The most distinctive residue of this site is a glutamate in the middle of an exposed strand, with further glutamates on either side of it. The target is the lipoyl-binding domain of glycine cleavage system H protein from Synechococcus sp., and the binder is a nanobody numbered sequentially along its chain.

Target sequence: IAVIGISAYAIDQLGDIVFLELPEVGSTIAIGASFGTVESVKAVEEVYAPVTGEIIERNEAALEAPEILNSDPYEQGWLLKVQ

Starting nanobody sequence: QVQLVESGGGLVQAEGSLRLSCLVSGDVPNVVSMGWYRQAPGKQREFVARIEKDGIIDYADSVRGRFTISKDNSKKTLYLQMGSLQPEDTAVYYCRLLSSALYWGQGTQVTVSS

Here is the predicted structure of the unmutated complex.
């Protein structure tokens, strides 16, 4: 199981995160392809898959309240778990 | 292969209107959302409007009340009706689709003159 996330540095560079968008559980992502976005008040950044796999879990707390990526980037900086 | 093709951009006077279209070619299963983003010269790309698969629509505060996003599933087309245009709306407008992957169109230029 691989855990895919966004680094604390990238979160710091984006500023206040207002929206997170990810594929549904059960979808397959492909290595090197963009699978979603992290949006801040001033910028939209794509997130890219480091591996190919099926999504088995998403960070639903971050999808509902994206600001937790800013407040707890080391514990809440994960986005997807893939197998 | 999935392709997004925007059209409807152009030059328009302030307070004018434009309707942008985005044709989706190819079959895209499990669409999560479709939307419009824009990028003005020297600025980062910013969110404009989004429609999710469950029908939830959201707008950037700067366009709320002036722009309307809609889609026609039979024509596989996403629309952005832009009204009360201002010079600060000048940008390249991009269509976006999220499914298992993120797709962007090539963009269409909108220029609003004062």
């Amino acid at each position: 199981i691989a855990v895919i996330g966004i680094s604390a540095y990238a979160i710091d560079q984006l500023g206040d995160i207002v929206f997170l968008e990810l594929p549904e559980v059960g979808s397959t992502i492909a290595i090197g392809a963009s699978f979603g976005t992290v949006e801040s008040v001033k910028a939209v950044e794509e997130v890219y898959a480091p591996v190919t796999g099926e999504i088995i879990e998403r960070n639903e707390a971050a999808l509902e309240a994206p600001e937790i990526l800013n407040s707890d980037p080391y514990e809440q900086g994960w986005l997807l778990k893939v197998q | 292969q999935v392709q997004l093709v925007e059209s409807g951009g152009g030059l328009v006077q302030a307070e004018g209107s434009l309707r942008l279209s985005c044709l989706v070619s190819g079959d895209v299963p499990n669409v999560v959302s479709m939307g419009w983003y824009r990028q003005a010269p020297g600025k980062q790309r910013e969110f404009v409007a989004r429609i999710e698969k469950d029908g939830i629509i959201d707008y950037a505060d700067s366009v709320r009340g002036r722009f309307t996003i809609s889609k026609d599933n039979s024509k596989k087309t996403l629309y952005l009706q832009m009204g009360s245009l201002q010079p600060e709306d000048t940008a390249v407008y991009y269509c976006r689709l999220l499914s298992s992957a993120l797709y962007w169109g090539q963009g269409t230029q909108v220029t609003v003159s004062s």

That glutamate is target Glu21. In the starting model it accepted several partners from the nanobody: a hydrogen bond from Ser33 in CDR1, a salt bridge from Arg96 in CDR3, and contact with the side chain of Leu98, also in CDR3. Arg50 in CDR2 paired with target Glu39 and lay against target Phe19, while Lys53 paired with target Glu24. At the far edge, the backbone of Leu102 in CDR3 bonded to the backbone of target Ser34. Framework residues completed the interface: Tyr37 at Glu39, Gln44 at Ala43, Arg45 at Val44 and Trp104 at Glu46.

All structures here are modelled, and every effect on binding is a computed judgment, drawn from how a structure prediction model rated the interface, not a measurement.

## Design 1: Arg50Val

In the Arg50Val variant, the interaction with the target was predicted to be weakened, so the starting nanobody remained the reference. Arg50, in CDR2, had touched target Phe19 and formed a salt bridge with target Glu39. Val50 was not placed reliably against the target. Valine carries no charge, so loss of the pairing with Glu39 is a likely contributor.

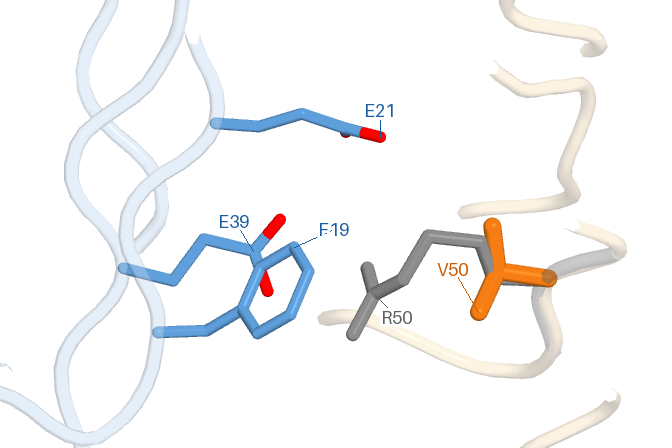
Arg50Val laid onto the earlier design's pose, with the old side chain in gray, the new one in orange and target Phe19, Glu21 and Glu39 in blue. Throughout, dashed lines are the polar contacts of just the one model drawn; only those that persist from model to model count as bonds in the text.

## Design 2: Arg96Pro/Leu102Trp

With Arg96Pro/Leu102Trp, both in CDR3, the binder was predicted to bind the target less tightly, and the reference was unchanged. Arg96 had held target Glu21 by a salt bridge and Thr37 by a hydrogen bond; Leu102 had bonded to Ser34 through its backbone and touched Ser34, Thr37 and Glu46. Neither replacement was positioned with confidence. Proline cannot supply arginine's charge, but the pair was not separated, so neither mutation can be blamed alone.

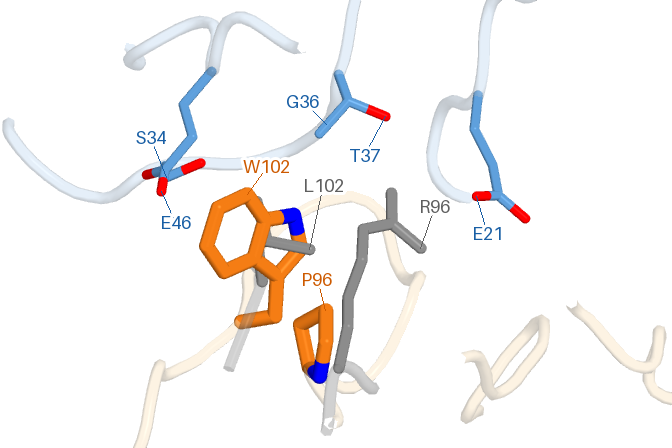
Arg96Pro and Leu102Trp laid onto the earlier design's pose, near target Glu21, Ser34, Gly36, Thr37 and Glu46.

## Design 3: Leu98Phe

This design was the reference carrying Leu98Phe in CDR3, which was predicted to underperform the reference in binding the target. It was not carried forward. Leu98 had rested against target Glu21 and Leu22, whereas the pose of Phe98 was uncertain. Phenylalanine is larger and aromatic, and its extra bulk may have suited this spot poorly.

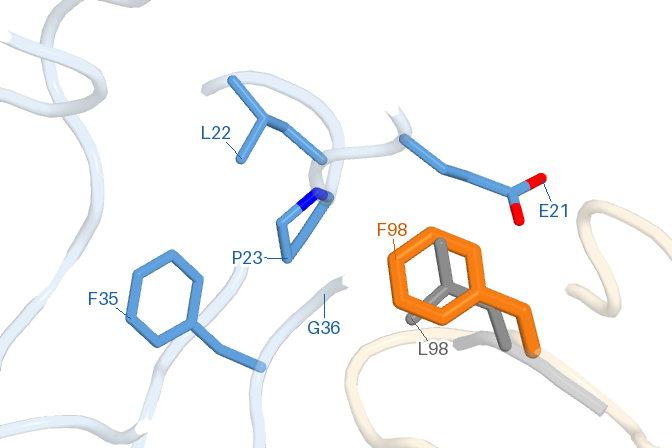
Leu98Phe near target Glu21, Leu22, Pro23, Phe35 and Gly36.

## Design 4: Leu102Val

In the Leu102Val variant, the interaction with the target was predicted to be preserved, at about the reference's level, and the reference stayed as it was. Residue 102 of CDR3 kept its backbone-to-backbone hydrogen bond with target Ser34. Its side chain still touched Ser34, but traded Thr37 and Glu46 for Gly36. Valine is smaller yet still hydrophobic, which may be why little changed.

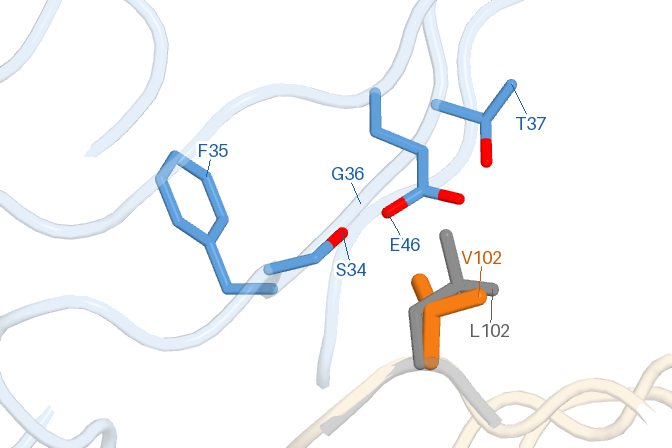
Leu102Val near target Ser34, Phe35, Gly36, Thr37 and Glu46.

## Design 5: Ser33Arg/Leu98Ile

With Ser33Arg in CDR1 and Leu98Ile in CDR3, the binder was predicted to bind the target less tightly, and the reference was kept. Ser33 had made a hydrogen bond to target Glu21, and Leu98 had covered Glu21 and Leu22. Neither new residue had a dependable position. Arginine is far larger than serine, so crowding is possible, but the two mutations were not tested apart.

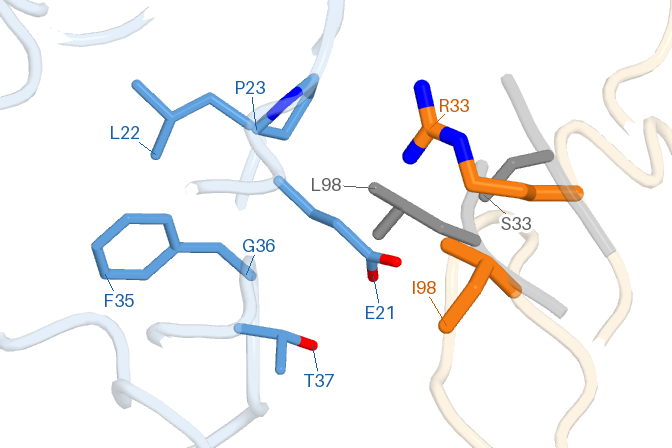
Ser33Arg and Leu98Ile near target Glu21, Leu22, Pro23, Phe35, Gly36 and Thr37.

## Design 6: Arg96Lys

This design was the reference carrying Arg96Lys in CDR3, which was predicted to outperform the reference in binding the target. It became the new reference. Lys96 kept the salt bridge with target Glu21 and the hydrogen bond to Thr37, and added a salt bridge with Glu39. Elsewhere, Arg50 gained a salt bridge with Glu21. Lysine retains the positive charge that these acidic residues appear to favor.

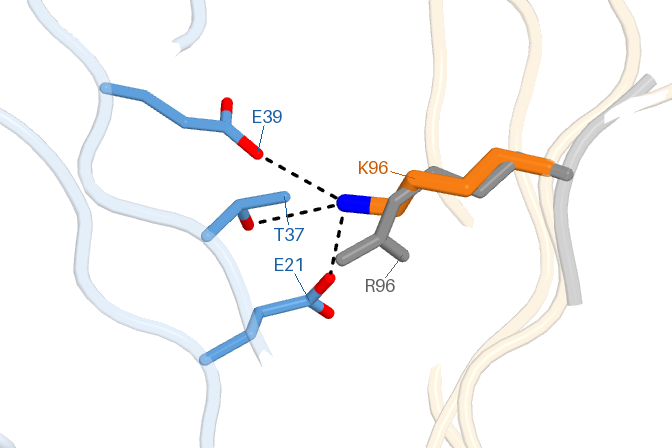
Arg96Lys near target Glu21, Thr37 and Glu39.

## Design 7: Ile56Thr/Leu102Val

In the Ile56Thr/Leu102Val variant, with one mutation in CDR2 and one in CDR3, the interaction with the target was predicted to be greatly strengthened. Both mutations were carried forward in a new reference. Residue 56 had no steady target contact before or after. Val102 kept the backbone bond with target Ser34 and touched Ser34 and Gly36, while Lys96 gained contact with Thr37. Leu102Val had been neutral alone in the Arg96 background, so the gain may come from Ile56Thr, the Lys96 background or the combination; the contacts do not settle it.

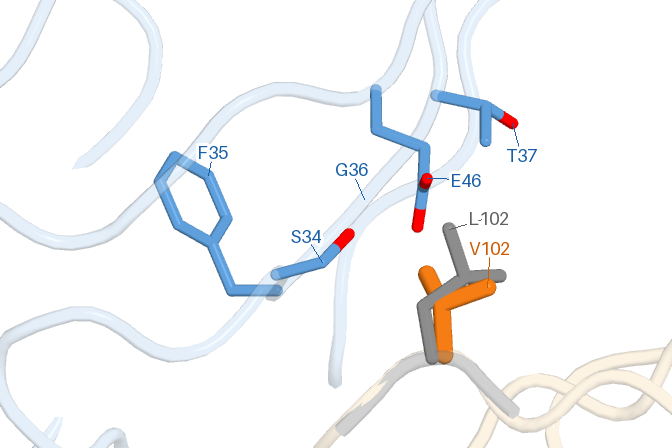
Leu102Val near target Ser34, Phe35, Gly36, Thr37 and Glu46.

## Design 8: Arg50Lys/Glu52Asp

With Arg50Lys/Glu52Asp, both in CDR2, the binder was predicted to bind the target far less tightly, and the reference stood. Arg50 had touched target Phe19 and bridged Glu21 and Glu39; Glu52 had made only marginal contact with Phe19. Neither replacement settled into a trustworthy pose. Both mutations preserved charge, so charge alone does not explain the large drop, and the pair leaves its source open.

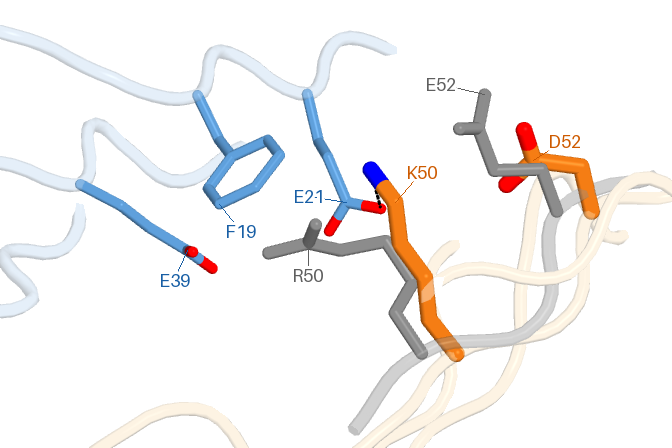
Arg50Lys and Glu52Asp near target Phe19, Glu21 and Glu39.

## Design 9: Glu52Val/Ser99Tyr

This design was the reference carrying Glu52Val in CDR2 and Ser99Tyr in CDR3, which was predicted to underperform the reference in binding the target. It was set aside. The direct contacts hardly moved: residue 52 still grazed target Phe19, and residue 99 still grazed Pro23. The visible loss was Arg50's salt bridge with Glu21, which may have contributed. Which mutation disturbed it is unresolved.

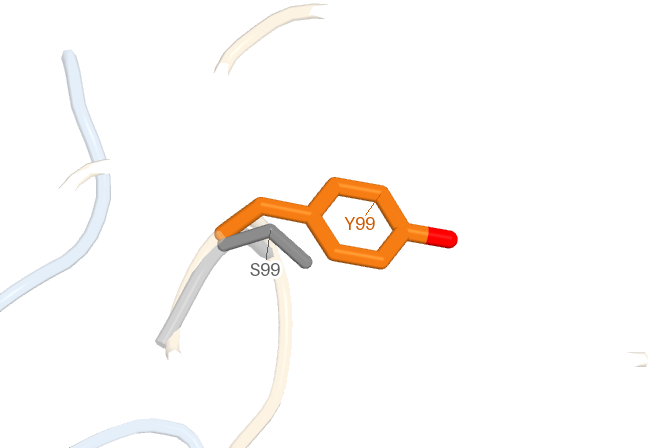
Ser99Tyr, with no target residue close enough to be drawn.

## Design 10: Arg50Gly/Ser99Thr

In the Arg50Gly/Ser99Thr variant, the interaction with the target was predicted to be greatly weakened, so the reference was retained. Arg50 in CDR2 had contacted target Phe19 and bridged Glu21 and Glu39, whereas Ser99 in CDR3 had only skimmed Pro23. The model gave neither new residue a firm placement. Glycine has no side chain to replace arginine's charge or contact, a probable part of the loss, though Ser99Thr came with it.

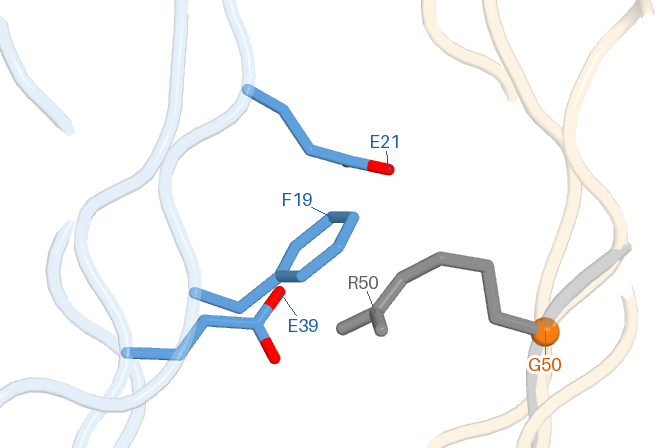
Arg50Gly laid onto the earlier design's pose, near target Phe19, Glu21 and Glu39.

## Design 11: Arg50Lys/Val102Ala

With Arg50Lys in CDR2 and Val102Ala in CDR3, the binder was predicted to bind the target much less tightly, and the reference did not change. Arg50 had served Phe19, Glu21 and Glu39 on the target; Val102 had bonded to Ser34 by its backbone and covered Ser34 and Gly36. Neither substitute was modelled with assurance. Alanine offers less hydrophobic surface than valine, but the share owed to each mutation is unknown.

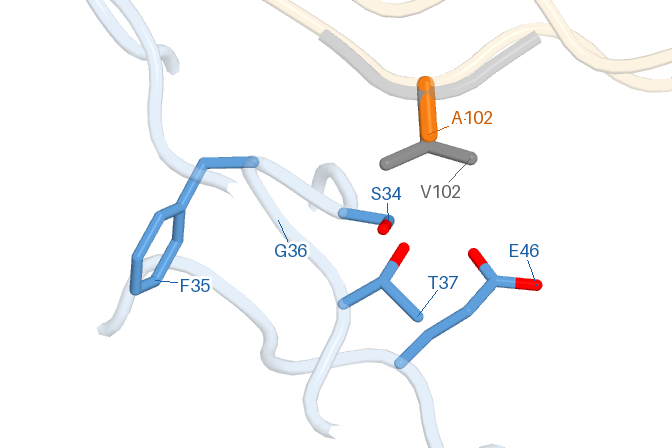
Val102Ala near target Ser34, Phe35, Gly36, Thr37 and Glu46.

## Design 12: Met34Leu/Glu52Arg

This design was the reference carrying Met34Leu in CDR1 and Glu52Arg in CDR2, which was predicted to outperform the reference in binding the target. Both mutations entered the new reference. Residue 34 had no steady target contact in either version. At 52, glutamate's slight touch on target Phe19 became a fuller contact with arginine. The longer side chain may have helped there, although Met34Leu could also have played a part.

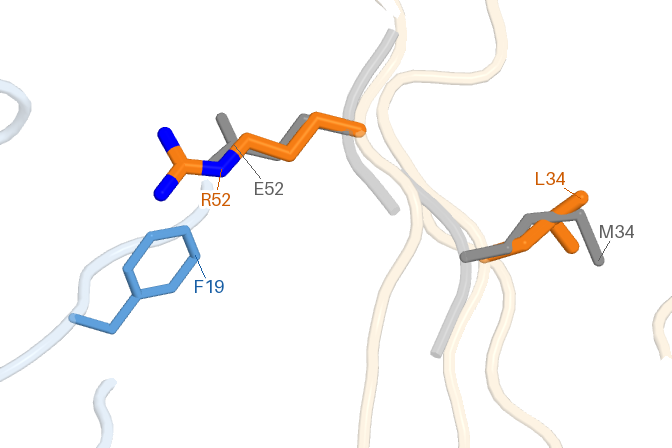
Met34Leu and Glu52Arg near target Phe19.

## Design 13: Lys53Ser/Ser100Trp

In the Lys53Ser/Ser100Trp variant, the interaction with the target was predicted to be weakened, and the reference was left in place. Lys53 in CDR2 had contacted target Glu24 and formed a salt bridge with it; Ser53 held no steady contact. In CDR3, Trp100 gained a hydrogen bond to Ser27 and contact with Ser27 and Thr28, where Ser100 had made only faint contacts. The lost charge pairing may have outweighed those gains.

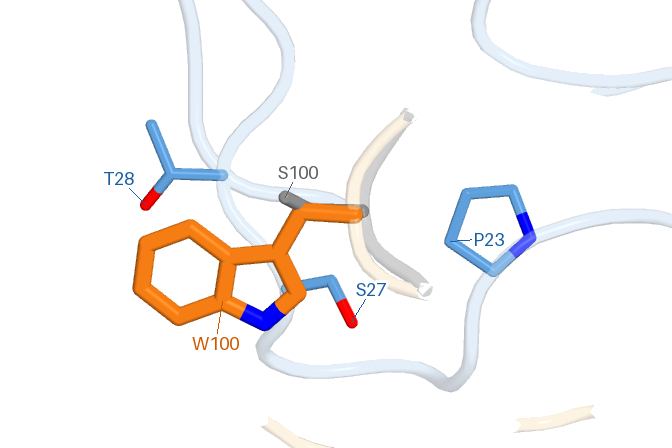
Ser100Trp near target Pro23, Ser27 and Thr28.

## Design 14: Arg52Lys/Leu98Asn

With Arg52Lys in CDR2 and Leu98Asn in CDR3, the binder was predicted to bind the target far less tightly, and neither mutation was kept. Lys52 retained only a trace of arginine's contact with target Phe19. Asn98 still touched Glu21 but lost Leu22, and Arg50 lost its salt bridge with Glu21. Asparagine is polar and probably a poorer partner for Leu22, but the drop cannot be divided between the mutations.

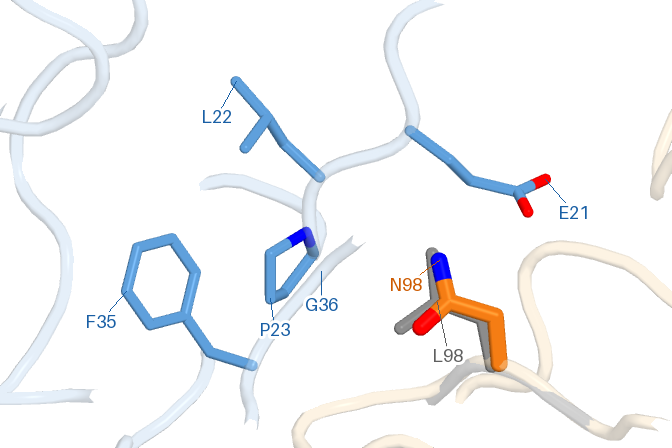
Leu98Asn near target Glu21, Leu22, Pro23, Phe35 and Gly36.

## Design 15: Ser33Thr/Asp58Ile

This design was the reference carrying Ser33Thr in CDR1 and Asp58Ile in CDR2, which was predicted to underperform the reference by a wide margin in binding the target. The reference was unchanged. Thr33 kept the hydrogen bond to target Glu21 and even added side-chain contact, while Ile58 lost a marginal touch on Phe19. The larger losses lay elsewhere: Gln44 left Ala43, Arg45 lost its backbone bond with Val44, and Arg50 lost its salt bridge with Glu21. The contacts do not show which mutation caused this.

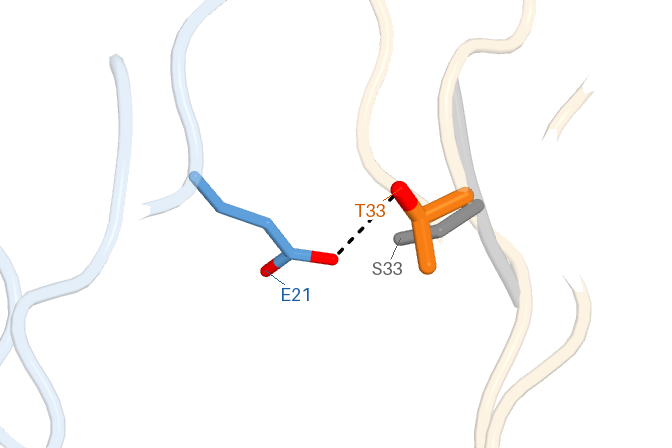
Ser33Thr near target Glu21.

## Design 16: Asn30His/Ser100Arg

In the Asn30His/Ser100Arg variant, the interaction with the target was predicted to be weakened, and the reference was maintained. His30 in CDR1 gained a hydrogen bond to target Glu24, where Asn30 had made only slight contact. Arg100 in CDR3 kept serine's faint contacts with Pro23, Ser27, Thr28, Ile29 and Phe35. Nothing in these contacts explains the decline.

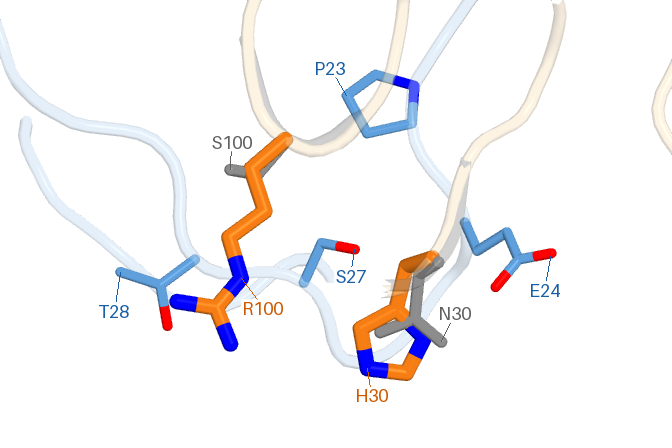
Asn30His and Ser100Arg near target Pro23, Glu24, Ser27 and Thr28.

## Design 17: Asn30Ser/Asp58Tyr

With Asn30Ser in CDR1 and Asp58Tyr in CDR2, the binder was predicted to bind the target less tightly, and the reference was not replaced. Ser30 brushed target Glu24 and Ser27, Tyr58 lost the slight touch on Phe19, and Arg50 gained contact with Glu21. These small shifts do not account for the result.

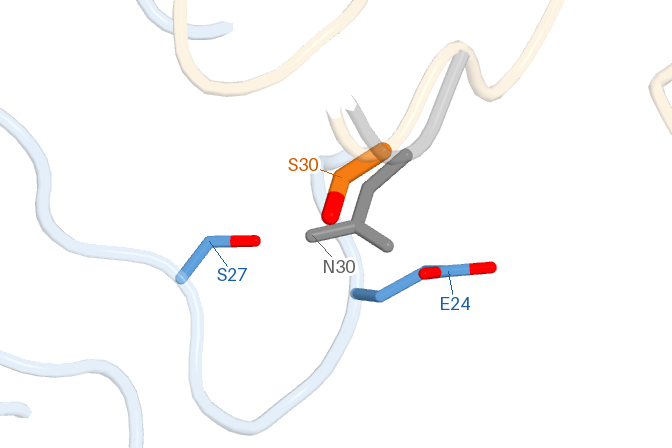
Asn30Ser near target Glu24 and Ser27.

## The overall best

The best design was the reference set by Met34Leu/Glu52Arg, which also carried Arg96Lys, Ile56Thr and Leu102Val. It was predicted to bind far better than the starting nanobody.

Final nanobody sequence: QVQLVESGGGLVQAEGSLRLSCLVSGDVPNVVSLGWYRQAPGKQREFVARIRKDGTIDYADSVRGRFTISKDNSKKTLYLQMGSLQPEDTAVYYCKLLSSAVYWGQGTQVTVSS

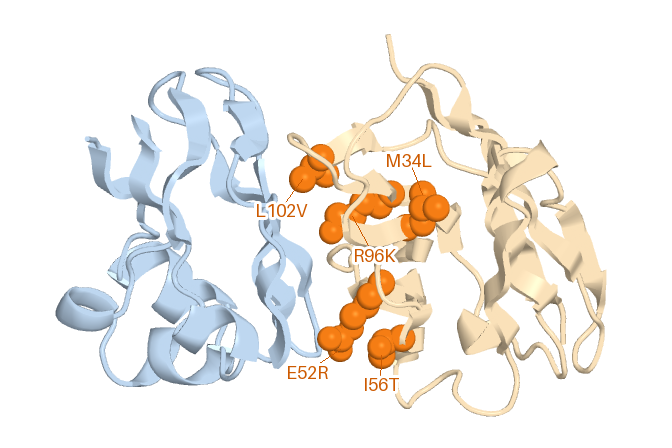
The whole final complex, with the target in pale blue, the binder in pale orange and the side chains that differ from the start as orange spheres.

## What this target wants from a binder

The predictions favored positive charge facing the target's glutamates. At binder position 96, lysine was preferred to arginine, reaching Glu21 and Thr37. At position 50, arginine was the best residue tried: valine alone was worse, and lysine and glycine fared far worse in paired designs. Lys53 appeared useful opposite Glu24, though its only replacement came with another mutation.

Hydrophobic contacts needed the right size. Leucine at 98 was favored over phenylalanine, and also over isoleucine and asparagine, with the doubt that those two were paired. Valine at 102 was at least as good as leucine and kept the backbone bond to Ser34. Arginine at 52 was favored beside Phe19, with Met34Leu sharing any credit.

The predictions advised against removing the charge at 50 and enlarging Leu98 to phenylalanine. They also gave reason for caution in changing Ser33, Asn30 or Asp58, since every design that did so scored worse, though always with a second mutation. New contacts were no guarantee: Trp100, Thr33 and His30 each gained some, in designs predicted to bind less well.